Client: How does a nanobody grip a site that mixes exposed backbone and charged side chains with a few hydrophobic ones? The target is a dinitrogenase iron-molybdenum cofactor biosynthesis protein from Synergistota.

Target: MKIAIASEGQTLESPVAERFGRCPFFLIVEEEGTLLEAISNDATKASHGAGGMAVQTIAAHGVSALIAPRLGPNATMALKASGIRAFESSGQSCKEALEDFKKGSLKEIPLN

Starting nanobody: EVQLVESGGGLVQAGGSLRLSCVASGINLGIYLTAWYRQPPGNERDWVATIFGSYKSFADSVKGRFTVSRDNAKNTLYLQMNSLEPEDTATYYCWDNSRRIWGQGTLVTVSS

Structure prediction before any mutation:
Amino acid sequence: MKIAIASEGQTLESPVAERFGRCPFFLIVEEEGTLLEAISNDATKASHGAGGMAVQTIAAHGVSALIAPRLGPNATMALKASGIRAFESSGQSCKEALEDFKKGSLKEIPLN
Amino acid sequence: EVQLVESGGGLVQAGGSLRLSCVASGINLGIYLTAWYRQPPGNERDWVATIFGSYKSFADSVKGRFTVSRDNAKNTLYLQMNSLEPEDTATYYCWDNSRRIWGQGTLVTVSS
Repeated sequence: MKIAIASEGQTLESPVAERFGRCPFFLIVEEEGTLLEAISNDATKASHGAGGMAVQTIAAHGVSALIAPRLGPNATMALKASGIRAFESSGQSCKEALEDFKKGSLKEIPLN
Repeated sequence: EVQLVESGGGLVQAGGSLRLSCVASGINLGIYLTAWYRQPPGNERDWVATIFGSYKSFADSVKGRFTVSRDNAKNTLYLQMNSLEPEDTATYYCWDNSRRIWGQGTLVTVSS
């Protein structure tokens, strides 16, 4: 299983991003904690539709789950359509968020 | 009303096996992230295992000895515990992430 994390930086020590659609990077990780890729998020430069573009980017990498802060309605719709389940995190490192996800302690974000 | 009810705990000798059950009512476990936790006497509640869709994860201390599964027809989560050690002595709790609820717990005592 692959997991995407909305990130302020390119490593697992980076903070989870404050915003999903315009976060600088997505970290693609294996469930066990291996960082596979740090993807620059092209949606940071979009004038509109950033949430949908961001979801499209992570969906292309075959992720089943997203760790992110609060989501907007376009991101929510796109995640539901893509079958990607979302879990809320903020104020911690991506590594800490991943560990909390594995423990089932991150709150799942409703996609309706 | 949403409830989780654990059962199957008891006294077992070291090296033995035990299967715990968590029966859910008011929710469908097969859709949501669910987990097992345990609380050793006088200690904090520790994560044991998570099941999310077809994916499973385990604390390092139980990998290779414990397995997790669910029976969707019975709306029941299972924890199979093999090669039990005295350190596995704890009250075991079922956790449902979607409703953020615990069961009442079932006590496992492993004697040497």

Consultant: It has to cover nonpolar surface while satisfying the polar groups it buries. All structures and outcomes here are computed predictions, not assay measurements. Numbering is sequential along each chain rather than by an antibody scheme, and substitutions are always in the binder.

Client: What about phenylalanine 52 to aspartate with arginine 100 to lysine?

Consultant: Phe52 rests against target Met1, Arg85, Phe87 and Phe101, while Arg100 hydrogen-bonds to the target's Ser105 backbone and touches Lys107. The design ranks far lower, with no reliable pose. Charge in a hydrophobic patch is a plausible cause, though neither substitution is isolated.

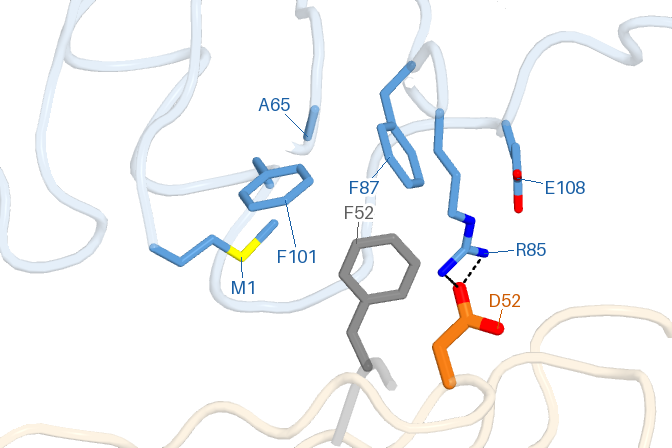
Phenylalanine 52 to aspartate near target Phe87 and Phe101, with the old side chain gray, the new orange and the target's residues blue. Each close-up shows one of several predicted models, with close polar atoms joined by dashes; the text follows the consensus of the predictions, so the two can differ.

Client: And serine 54 to aspartate?

Consultant: Ser54 has no lasting target contact. The substitution is predicted to be harmless, but the start remains the incumbent. Aspartate finds no partner either, which probably explains it.

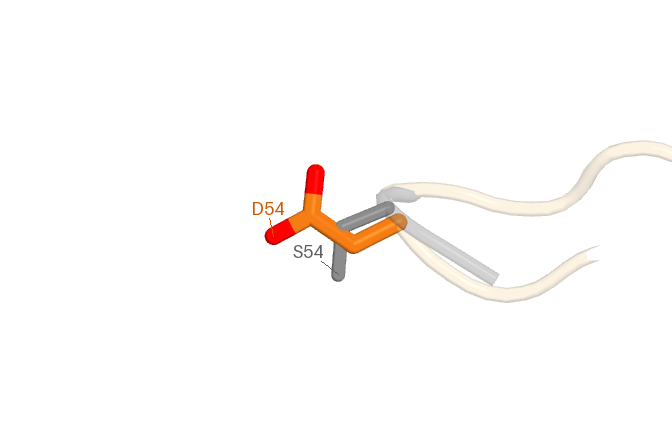
Serine 54 to aspartate, with no target residue close enough to draw.

Client: Glycine 53 to leucine?

Consultant: Gly53, in CDR2, makes no consistent contact. Predicted affinity increases, and this becomes the incumbent. Leucine only grazes target Arg85, so contacts hardly explain the gain.

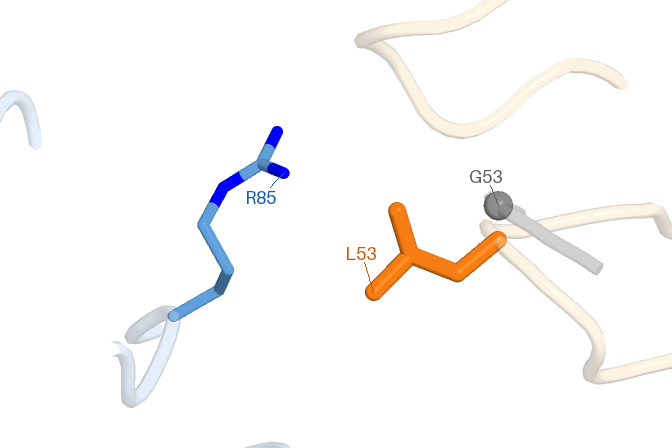
Glycine 53 to leucine beside target Arg85.

Client: Isoleucine 31 to valine, threonine 50 to isoleucine, phenylalanine 52 to glutamine and arginine 100 to aspartate?

Consultant: Ile31's backbone bonds to target Arg85, Thr50 and Arg100 bond to the target backbone at Lys102 and Ser105, and Phe52 covers the hydrophobic patch. The set is predicted to be very harmful, leaving placement uncertain. Losing a hydroxyl, an aromatic ring and a positive charge could all contribute.

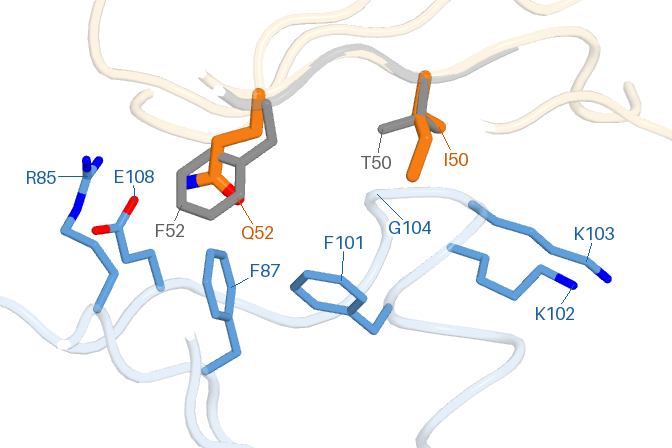
Phenylalanine 52 to glutamine and threonine 50 to isoleucine, overlaid on the earlier pose near target Phe87 and Lys102.

Client: Leucine 33 to glutamine, leucine 53 to tyrosine, asparagine 97 to methionine and arginine 100 to glutamate?

Consultant: Leu33 lies against target Phe87 and Gly104, and Leu53 grazes target Arg85. Asn97 bonds to the target backbone at Gly104, Leu106 and Glu108, as Arg100 does at Ser105. Predicted affinity decreases sharply, and no convincing complex emerges. Methionine and glutamate side chains cannot donate hydrogen bonds, which may be part of it.

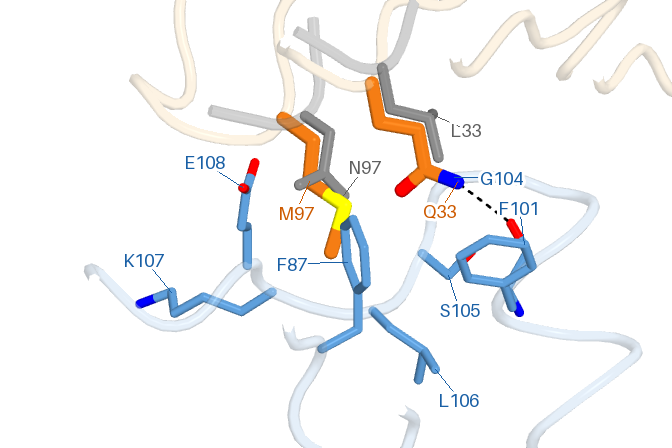
Asparagine 97 to methionine and leucine 33 to glutamine near target Phe87, Gly104 and Leu106.

Client: Leucine 29 to isoleucine with leucine 33 to methionine?

Consultant: Leu29 has no stable contact, while Leu33 meets target Phe87 and Gly104. The pair ranks higher and is carried forward. Ile29 stays unengaged, and Met33 additionally reaches target Phe101, which binder Phe52 relinquishes. Flexible methionine may fit the patch better, although its effect is not isolated.

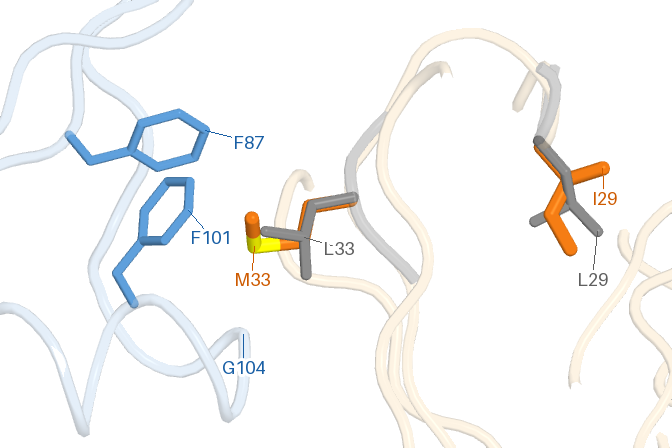
Leucine 33 to methionine and leucine 29 to isoleucine, with target Phe87, Phe101 and Gly104.

Client: Isoleucine 31 to asparagine, tyrosine 32 to histidine, tyrosine 55 to leucine and serine 57 to alanine?

Consultant: Ile31 bonds to target Arg85, and Tyr32 brushes target Arg85 and Glu108. Tyr55 covers target Met1, Glu31 and Phe101, and Ser57 bonds to the target's Lys102 backbone. Together these are expected to enhance affinity, giving a new incumbent.

Asn31 and Leu55 preserve their positions' contacts, His32 brushes only Arg85, and Ala57 trades the hydrogen bond for packing. Binder Phe52 regains target Phe101, and binder Leu53 meets target Met1. Binder Asn97 now leans on target Gly104 but bonds only to Leu106. Better packing may outweigh the lost bonds.

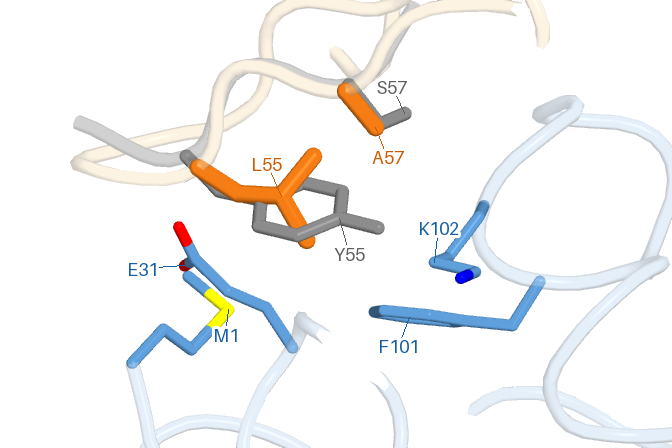
Tyrosine 55 to leucine and serine 57 to alanine near target Met1, Glu31, Phe101 and Lys102.

Client: Alanine 57 to tyrosine, tryptophan 95 to glutamine, asparagine 97 to leucine and arginine 100 to glutamine?

Consultant: Ala57 touches target Lys102. The others, in CDR3, bond to the target backbone from Gly104 to Leu106. This design ranks far lower. Tyr57 gains contacts, including a bond to the target's Glu31 backbone, but those CDR3 bonds vanish, probably the greater loss.

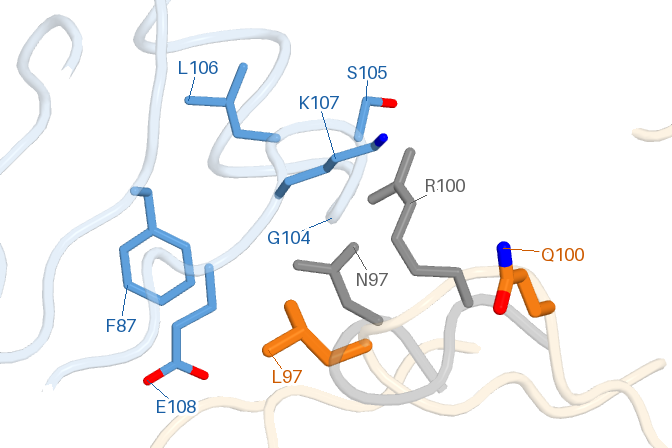
Asparagine 97 to leucine and arginine 100 to glutamine along target Gly104 to Glu108.

Client: Asparagine 97 to tryptophan alone?

Consultant: Asn97 sits against target Gly104 and bonds to the Leu106 backbone. Predicted affinity decreases greatly, without a dependable pose. The bulky ring probably cannot fit where the small amide does.

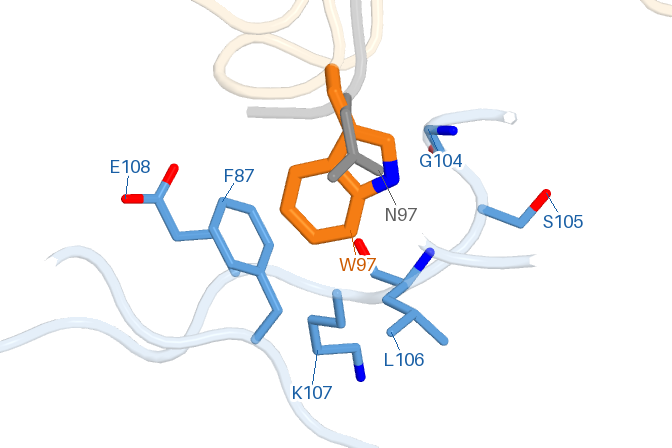
Asparagine 97 to tryptophan near target Gly104 and Leu106.

Client: Asparagine 31 to glycine?

Consultant: Asn31 bonds through its backbone to target Arg85. The design ranks about level, so the incumbent stays. Glycine keeps that bond, suggesting the side chain is dispensable.

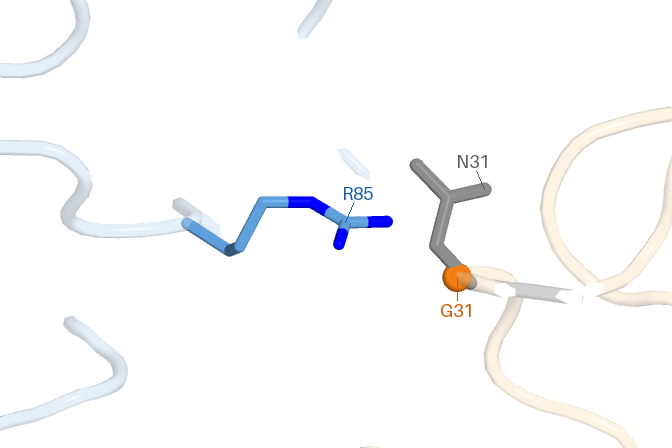
Asparagine 31 to glycine beside target Arg85.

Client: Phenylalanine 52 to tryptophan, leucine 53 to valine, leucine 55 to aspartate and asparagine 97 to tyrosine?

Consultant: The CDR2 residues gather around target Met1, while Asn97 holds the target loop at Leu106. These are expected to reduce affinity severely, and the binding position is unresolved. Crowding by larger rings and charge in place of Leu55 are both possible reasons.

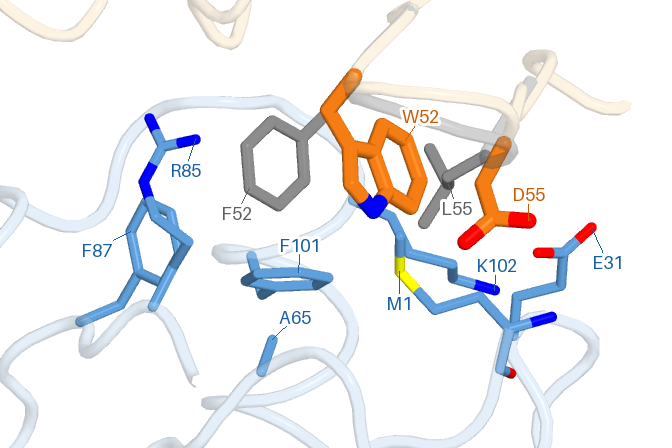
Phenylalanine 52 to tryptophan and leucine 55 to aspartate, overlaid on the earlier pose near target Met1, Glu31 and Phe101.

Client: Methionine 33 to tryptophan, phenylalanine 52 to aspartate, lysine 56 to phenylalanine and arginine 100 to asparagine?

Consultant: Met33 and Phe52 share target Phe87 and Phe101, Lys56 skims target Glu31, and Arg100 engages target Ser105 and Lys107. The combination ranks far lower, with no trustworthy arrangement. Disrupted hydrophobic packing may contribute.

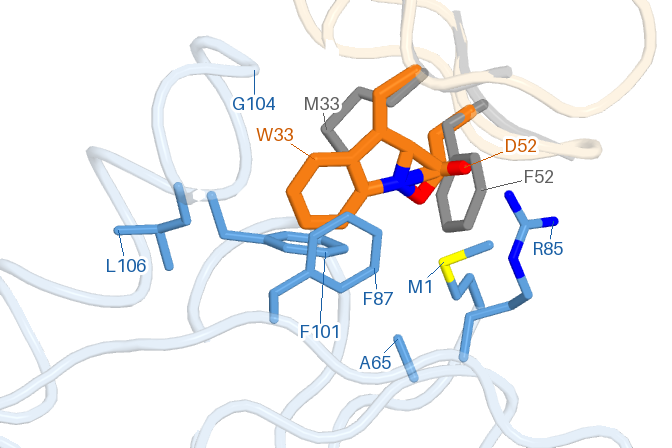
Methionine 33 to tryptophan and phenylalanine 52 to aspartate, overlaid on the earlier pose near target Phe87 and Phe101.

Client: Asparagine 97 to lysine?

Consultant: Asn97 contacts target Gly104 and Leu106. The substitution is predicted to be very harmful. Lysine bonds to both backbones, yet binder Trp95 loses its bond to target Gly104, merely resting there, and binder Arg100 releases target Ser105 and Lys107. The longer chain seems to gain at its neighbours' expense.

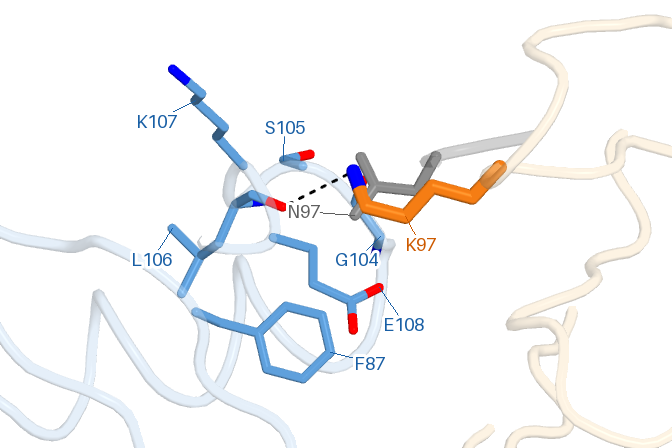
Asparagine 97 to lysine along target Gly104 to Glu108.

Client: Histidine 32 to valine, alanine 35 to glutamine, phenylalanine 52 to methionine and leucine 55 to valine?

Consultant: His32 and Ala35 lightly touch target Arg85 and Lys103 respectively, while Phe52 and Leu55 cover the hydrophobic patch. Predicted affinity decreases steeply, and no clear pose remains. Shape may matter as well as hydrophobicity, or glutamine may crowd the interface.

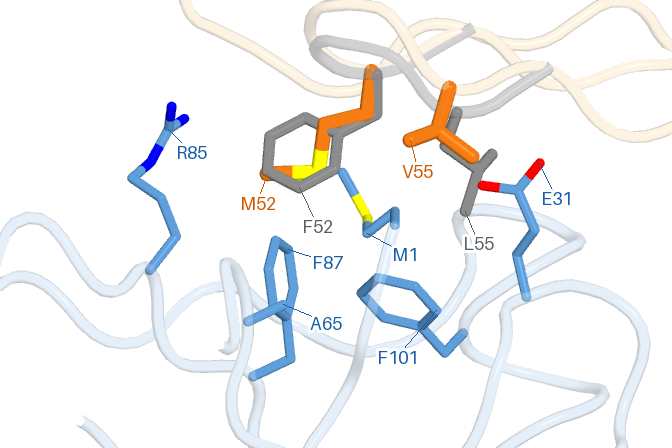
Phenylalanine 52 to methionine and leucine 55 to valine, overlaid on the earlier pose near target Met1 and Phe101.

Client: Asparagine 31 to aspartate?

Consultant: Asn31 offers its backbone to target Arg85. Predicted affinity is essentially unchanged, and the incumbent stands. Aspartate keeps the bond and adds a salt bridge to that arginine, perhaps offset by the cost of shedding water.

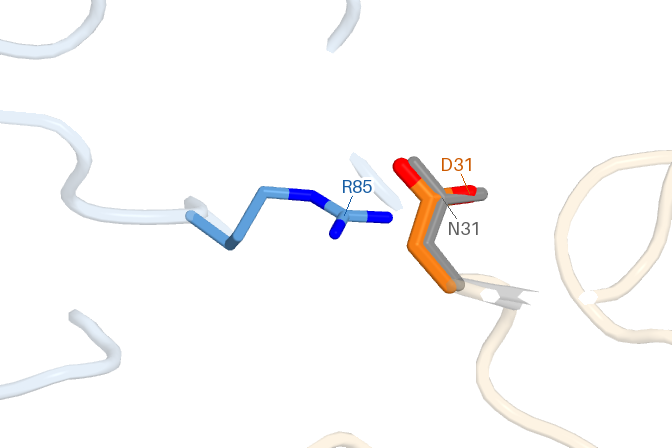
Asparagine 31 to aspartate beside target Arg85.

Client: Threonine 50 to asparagine with leucine 53 to glutamate?

Consultant: Thr50 bonds to the target's Lys102 backbone, and Leu53 touches target Met1. The pair ranks lower. Both contacts persist, Asn50 adds packing against target Lys102 and Lys103, and Glu53 forms a salt bridge with target Arg85. These contacts do not explain the decline.

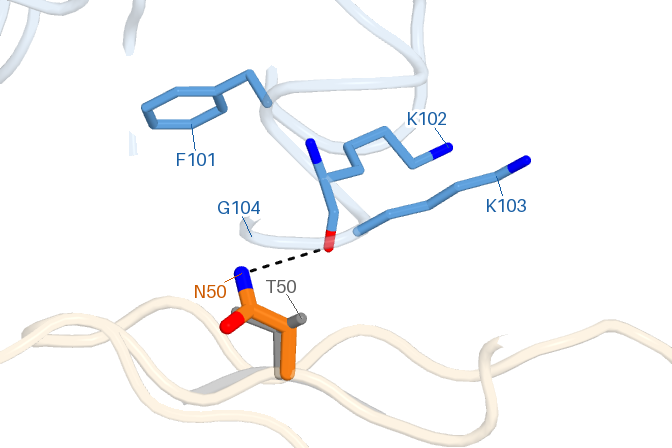
Threonine 50 to asparagine near target Lys102 and Lys103.

Client: Asparagine 31 to glutamate, threonine 50 to tyrosine, phenylalanine 52 to tyrosine and lysine 56 to asparagine?

Consultant: In that order, the originals meet the target at Arg85, Lys102, the hydrophobic patch and, faintly, Glu31. The set is expected to reduce affinity greatly and yields no credible placement. Bulk at position 50 or a buried hydroxyl at 52 could be responsible.

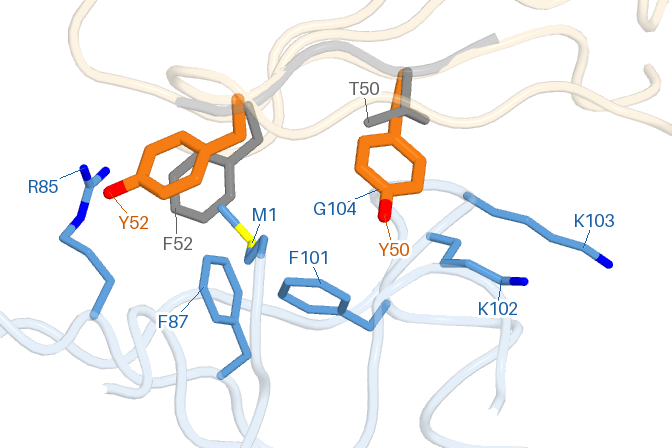
Phenylalanine 52 to tyrosine and threonine 50 to tyrosine, overlaid on the earlier pose near target Phe87 and Lys102.

Client: Leucine 53 to methionine with serine 54 to phenylalanine?

Consultant: Leu53 rests on target Met1, and Ser54 skims target Met1 and Glu31. The pair is predicted to be harmless but does not displace the incumbent. Both new residues contact target Met1, and Met53 reaches target Ser64. Extra packing here apparently adds little.

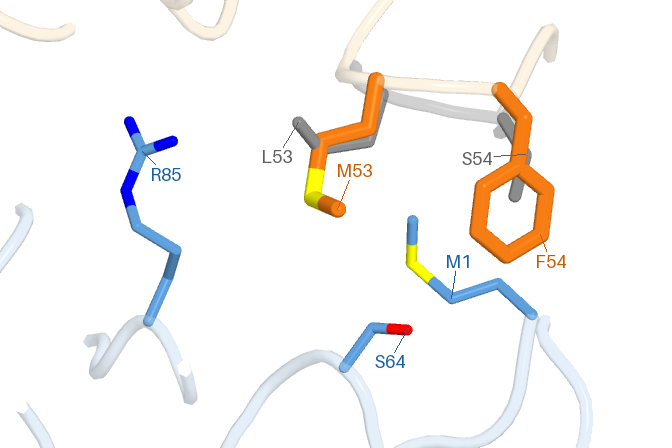
Leucine 53 to methionine and serine 54 to phenylalanine near target Met1, Ser64 and Arg85.

Client: Which design is best overall?

Consultant: The incumbent, carrying Ile29, Asn31, His32, Met33, Leu53, Leu55 and Ala57. It ranks far higher than the start, with a confidently predicted interface.

Its sequence: EVQLVESGGGLVQAGGSLRLSCVASGINIGNHMTAWYRQPPGNERDWVATIFLSLKAFADSVKGRFTVSRDNAKNTLYLQMNSLEPEDTATYYCWDNSRRIWGQGTLVTVSS

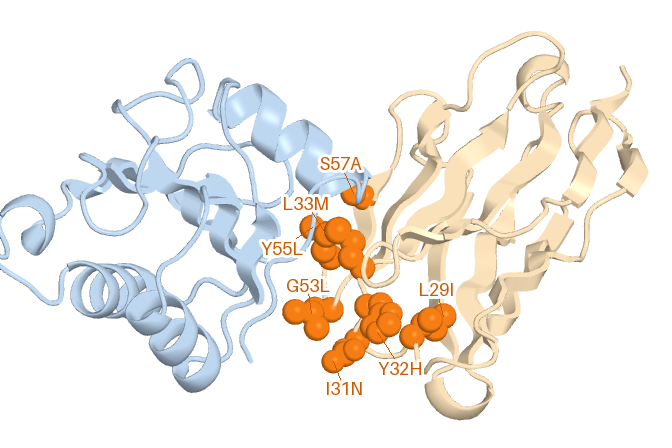
The whole final complex, with the target pale blue, the binder pale orange and side chains that differ from the start as orange spheres.

Client: So what does this target want?

Consultant: The predictions favor nonpolar cover for target Met1, Phe87 and Phe101, supplied by binder Met33, Phe52, Leu53 and Leu55. Every design replacing Phe52 ranks far lower, though always alongside other substitutions.

They also favor hydrogen bonds to the target backbone from Lys102 to Leu106, made by binder Tyr37, Thr50, Trp95, Asn97 and Arg100, with Trp47 and Ala57 packing alongside. The clearest preference is for the small amide at binder position 97 over tryptophan or lysine, whereas positions 31 and 54 are tolerant. The predictions argue against crowding CDR3, removing its hydrogen-bond donors, putting charge on the hydrophobic patch or counting on salt bridges to target Arg85.